Minibinder design against a dual OB-containing domain protein from Quinella

The site on this Dual OB-containing domain-containing protein, from unclassified Quinella, posed a mixed chemical problem. Made largely of loops, it set exposed aromatic and aliphatic side chains among charged, mostly acidic ones, so a binder had to cover nonpolar surface while accommodating the charges beside it.

Target sequence: MKIFKLVILAVSAKHNNFCVAGVDIDSGKWIRPISERAEFEEAVPLEDLKYPDGSHVELLDVVEIKFSDQSADNPIQPENFFYNQKYFWQKVGRVTLQEVIDRRGYDLRDKIFYNNERSIFGADVEKVSTRESLLLLPVENLFIAVEQDKEHKKFFADFEYRGKKYFRFSVGDKAIGKKYETNGAGKYFLKESASVVFSLTNPFSANYQCYKMLAQIF

Starting design, a helical minibinder of 67 residues: GYDTEEEFLAALAEVARENGVSFEEVARFLRERGALEESVKRKADRKGVEVAVRYFKYDQRKRRRRQ

In silico complex, binder last:
Amino acid sequence: MKIFKLVILAVSAKHNNFCVAGVDIDSGKWIRPISERAEFEEAVPLEDLKYPDGSHVELLDVVEIKFSDQSADNPIQPENFFYNQKYFWQKVGRVTLQEVIDRRGYDLRDKIFYNNERSIFGADVEKVSTRESLLLLPVENLFIAVEQDKEHKKFFADFEYRGKKYFRFSVGDKAIGKKYETNGAGKYFLKESASVVFSLTNPFSANYQCYKMLAQIF
Amino acid sequence: GYDTEEEFLAALAEVARENGVSFEEVARFLRERGALEESVKRKADRKGVEVAVRYFKYDQRKRRRRQ
């Protein structure tokens, strides 16, 4: 059993549960803790985001988590490791995002996950020598697009990264959903500059596409 | 990359054998998801076949845990 101290950098919605990602405070490497209980399909239930005192995990908490030695061996998301659900997650501190950036830097790449599109075909993910599914990147001119899909709103992002424009990337950051839940369909300026956690999804069963998601906007 | 379904399936059979998985099962897995047709259309290469087989293995493990 391994123990890591993660800075929590993303908490995004997955049905009734959460996708959680953080960086090891010592190495700066990404870890996506996933549930070993099959009913959660590798998401983290809200009950597992409670500390022993009853409070909940928050962004930028430094959290001590006990892990199984096994990864999921997911070739799309190599950062996935099972946490041991016998143990509470333990809050051991907090940091600022700037402290994270000062210590480990951004994960700058020429392309966000292998190509310049908002998705990538799952069989093409191997185009780089080292696969990855989580990146902390600086973006410019960030807009949120609100779309109405029957009774549900969907949120997408337009932004610039390294001089290139990107359109209609999915947004998984729950705070964005809350911020714009009463807005009509349209495109809204959010920030001139932002730090963003990007996540690459598992392939969707209908089209085998992995989508690029803004999992957290800072 | 592979130009035809036959070329893709031949590569898939080879990689499946190398990874100790059933060619028939992984081919069905990809076909059910439209991934076989899309891989041929996109002229996926051997590395693409390798990723698909590895994801099939991951999916098998995930499904066995649910049972």

Nothing here was measured: the structures and the effects on binding were computed, and are at best plausible estimates. Each trial made one substitution in the working design, the best binder up to that point.

Trial 1. V51L lengthened a helix 4 side chain that lay against target E126. Predicted binding was improved, and the substitution was kept. Leucine reached target P75, I76, A123, V125 and R131, probably filling a largely nonpolar patch that valine was too short to cover.

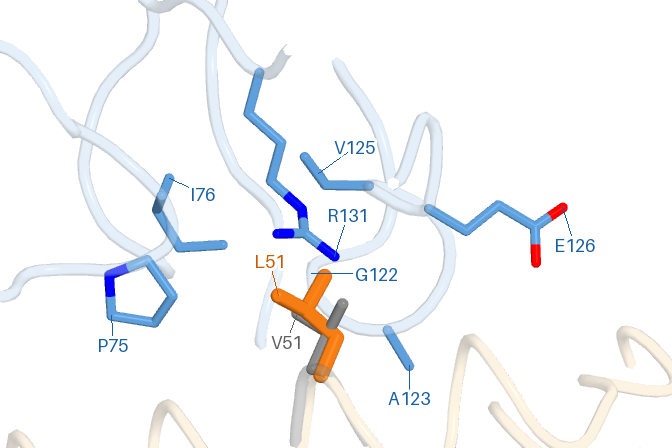
V51L, with the old side chain gray, the new one orange and target residues blue, including P75, I76, A123, V125 and R131. The close-ups each come from a single predicted structure, whose polar contacts are dashed; only those that persist from model to model count as bonds in the text.

Trial 2. A52D put an acid on helix 4, where alanine had grazed target Y208. It was predicted to be severely damaging and was dropped. The binder could no longer be placed reliably on the target, perhaps because a carboxylate was costly to bury beside the aromatic ring.

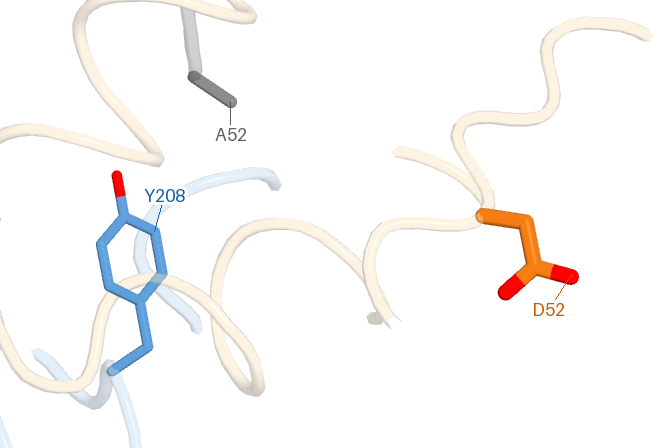
A52D overlaid on the working design's pose, with target Y208.

Trial 3. E38Y replaced a helix 3 glutamate that rested on target F121. Predicted binding was reduced, so glutamate stayed. Tyrosine also met F121 and found no new partner, which left the decline unexplained.

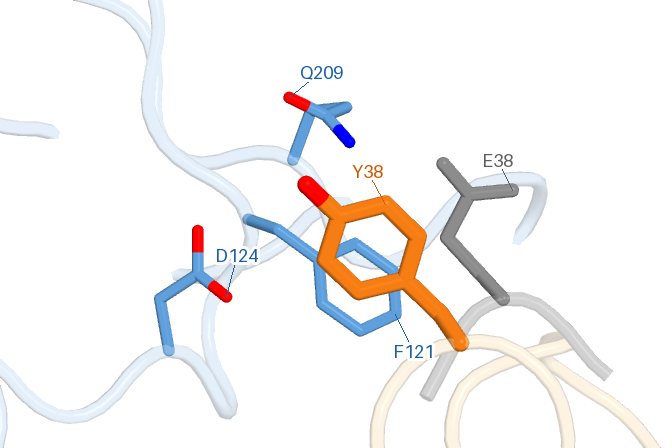
E38Y with target F121, D124 and Q209.

Trial 4. G48A added a methyl group on helix 4, where glycine had only brushed target A123 and E126. This greatly improved predicted binding and was carried forward. Alanine settled against A123, and may have both closed a small gap and steadied the helix.

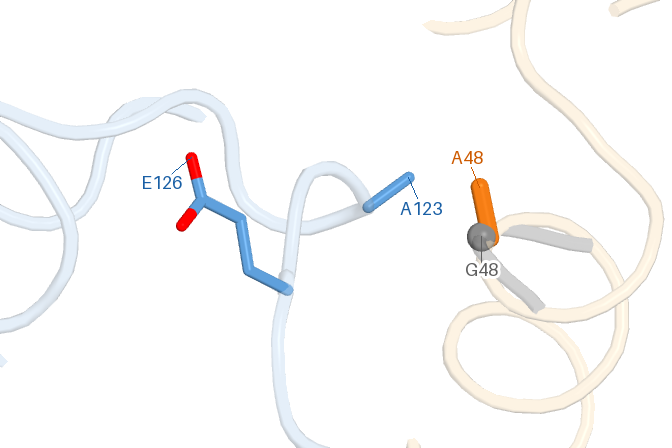
G48A with target A123 and E126.

Trial 5. R42Q neutralized a helix 3 arginine that lay on target F121 and formed a salt bridge with target D124. Predicted binding was sharply reduced, and arginine was retained. No dependable model of the complex emerged, though losing the salt bridge and shortening the side chain could both have contributed.

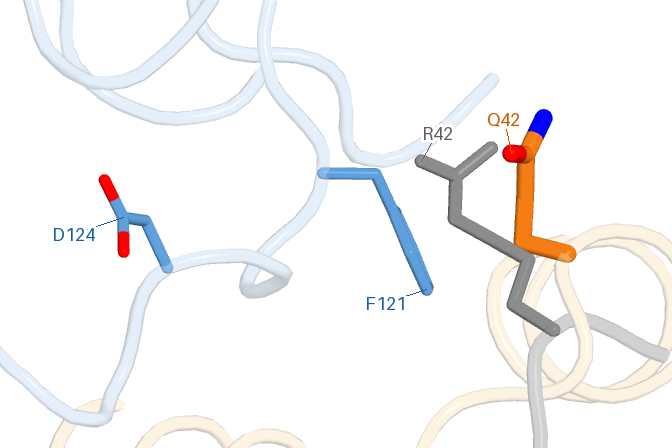
R42Q with target F121 and D124.

Trial 6. R66A trimmed an arginine near the end of helix 4 that touched target A38 and paired with target E41. The substitution was predicted to be tolerated, but was not adopted. Alanine kept only a slight contact with A38, and binder L51 lost target R131. The salt bridge apparently added little, as is common at an interface's edge.

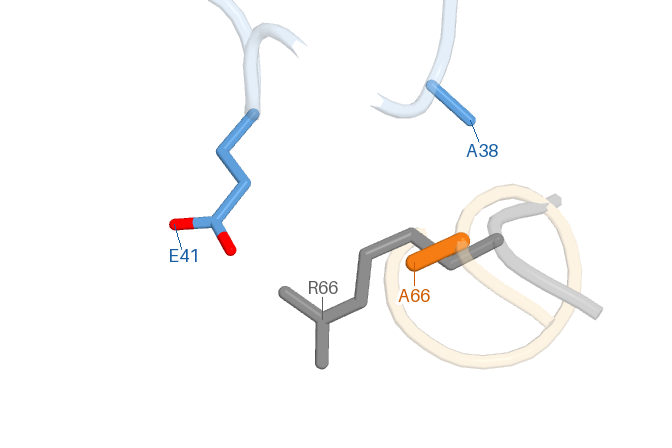
R66A with target A38 and E41.

Trial 7. R42K exchanged one base for another where arginine met target F121 and D124. The exchange was predicted to be highly damaging and was discarded. Lysine preserved both the packing and the salt bridge, but binder F29, L51 and Y55 lost target Y208, R131 and N202, respectively. Taken with R42Q, this suggested that arginine's reach or flat guanidinium group mattered beyond its charge.

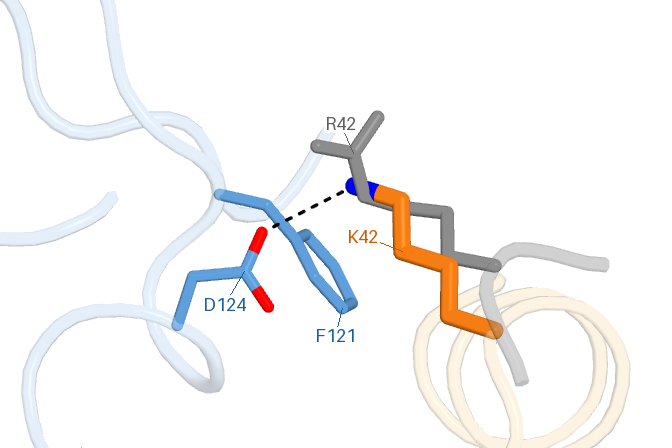
R42K with target F121 and D124.

Trial 8. A52Y placed a large ring where alanine had lightly touched target Y208. Predicted binding was essentially unchanged, and alanine stayed. Tyrosine packed against target A123 and Y208, and binder L51 gained target E126. However, binder S39, A48 and L51 lost target F121, A123 and R131, respectively, so the gains and losses may have cancelled.

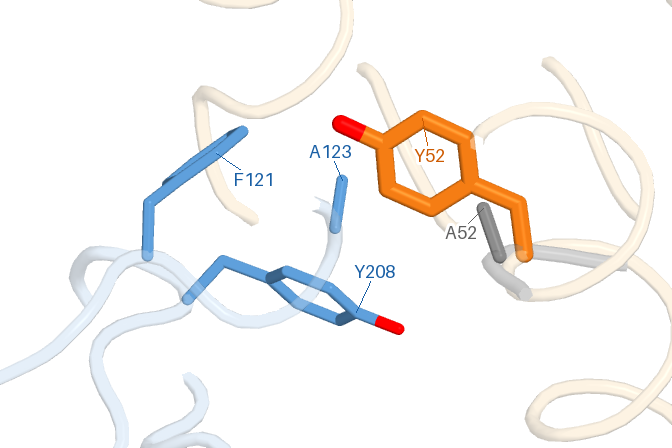
A52Y with target F121, A123 and Y208.

Trial 9. R33I put a branched hydrocarbon in place of the helix 2 arginine that lay across target S205 and Y208. Predicted binding was greatly reduced, and the substitution was rejected. Isoleucine touched the same residues, but binder F29, A35 and L51 parted from target Y208, F121 and I76, respectively. Its different shape may have altered how the binder sat.

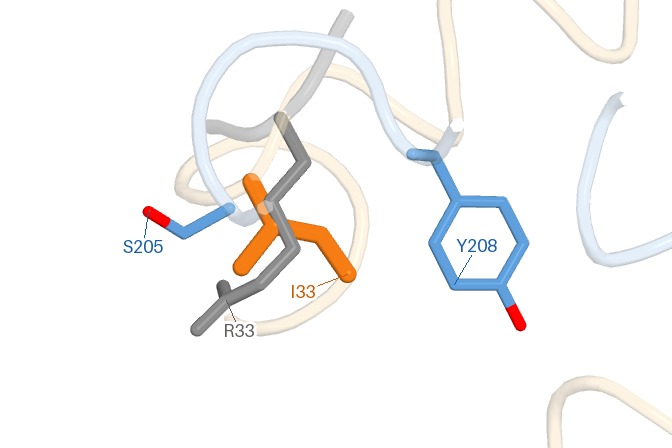
R33I with target S205 and Y208.

Trial 10. R54V removed a helix 4 arginine that touched target P75 and sat near the like charge of target R131. It was predicted to be very damaging and was not kept. Valine still met P75, while binder R61 lost a hydrogen bond to the backbone of target D73. That loss and valine's low helix propensity may have outweighed any relief from repulsion.

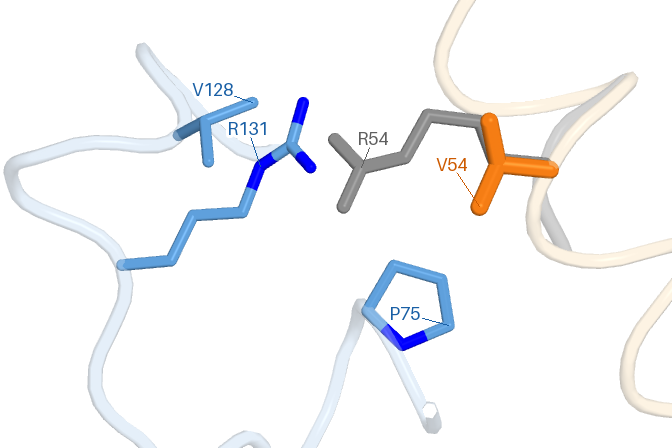
R54V with target P75, V128 and R131.

Trial 11. R33K shortened the side chain against target S205 and Y208 while conserving its charge. Predicted binding was strongly reduced, so arginine remained. Lysine held Y208 but not S205, and binder F29 and Y55 both lost Y208. Binder L51 traded target R131 for E126, and binder Y58 gained target A72. As with isoleucine, the packing around Y208 seemed to depend on arginine's shape.

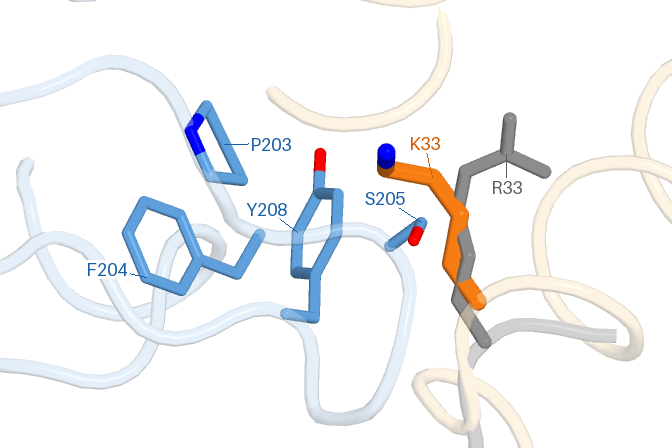
R33K with target P203, F204, S205 and Y208.

Trial 12. A52L introduced a larger aliphatic side chain where alanine barely reached target Y208. It was predicted to be advantageous and entered the working design. Leucine contacted target A123 and Y208, and binder Y58 gained target A72. It probably filled the space without the charge of aspartate or the disruptive bulk of tyrosine.

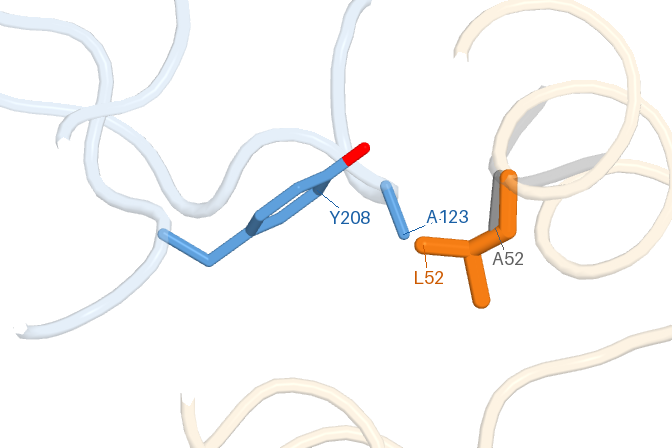
A52L with target A123 and Y208.

Trial 13. S39A took the hydroxyl from a helix 3 serine beside target F121. This left predicted binding about the same, and serine was kept. Alanine made the same contact, suggesting that the hydroxyl contributed little.

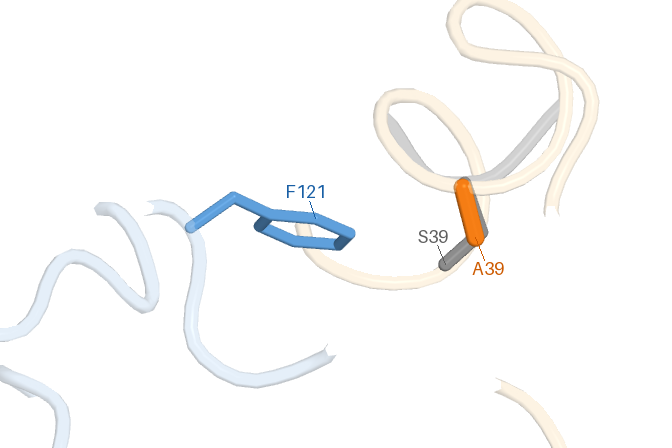
S39A with target F121.

Trial 14. Y55F removed the hydroxyl from a helix 4 tyrosine nestled among target P75, I76, N202, P203 and Y208. Predicted binding was reduced, and tyrosine stayed. Phenylalanine kept all those neighbors, although binder F29 lost Y208. The hydroxyl may have helped position the ring, but the contacts gave no clear cause.

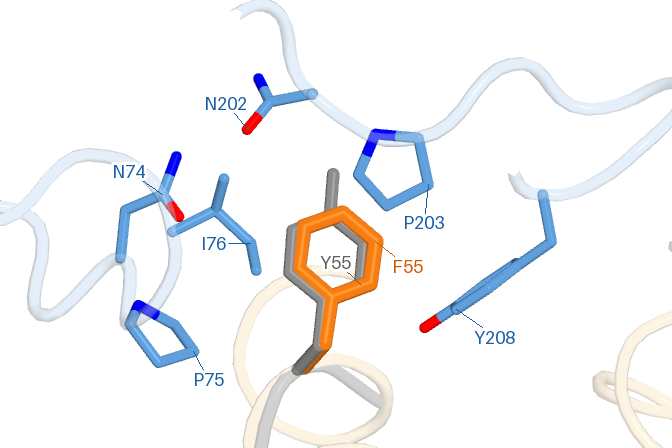
Y55F with target P75, I76, N202, P203 and Y208.

Trial 15. R61K changed the helix 4 arginine that formed a salt bridge with target D73. Lysine was predicted to be tolerated, with no gain, and was not adopted. It maintained the bridge, while binder R54 lost its own to D73. Either base appeared adequate at position 61.

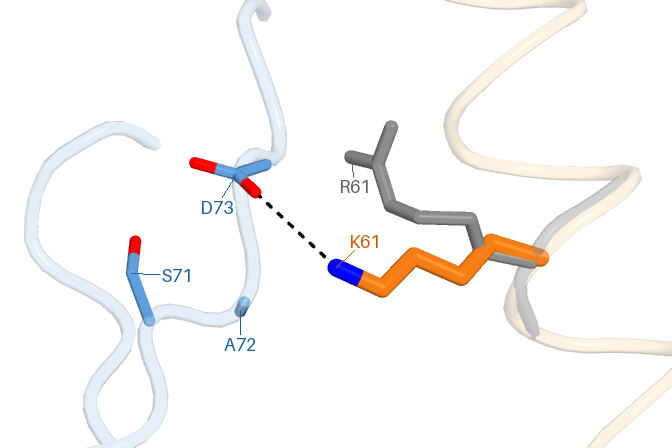
R61K with target S71, A72 and D73.

The best design came from trial 12 and combined G48A, V51L and A52L. Its predicted binding was greatly improved over the start, and its interface was modelled with confidence.

Final design: GYDTEEEFLAALAEVARENGVSFEEVARFLRERGALEESVKRKADRKAVELLVRYFKYDQRKRRRRQ

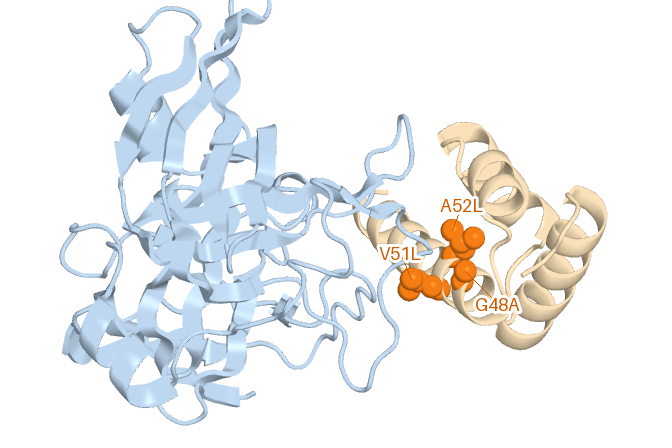
The final complex, with the target pale blue, the binder pale orange and the side chains from G48A, V51L and A52L as orange spheres.

Against this target, the predictions favored closely fitted nonpolar side chains along binder helix 4: alanine at 48 against target A123, leucine at 51 over target P75, I76, A123 and V125, and leucine at 52 between target A123 and Y208. Beside them, position 55 did better with tyrosine than with phenylalanine.

Around that core, they favored arginine at binder position 33 against target S205 and Y208, at 42 against target F121 and D124, and at 54 beside target P75 and D73. Binder Y58, K62 and R65 met the acidic patch at target E41 and E42, but were not varied. There was latitude for alanine at binder positions 39 and 66, and for lysine at 61. The changes to avoid, according to the predictions, were aspartate at 52, tyrosine at 38 and replacement of the arginines at 33, 42 and 54, with even lysine falling far short at 33 and 42.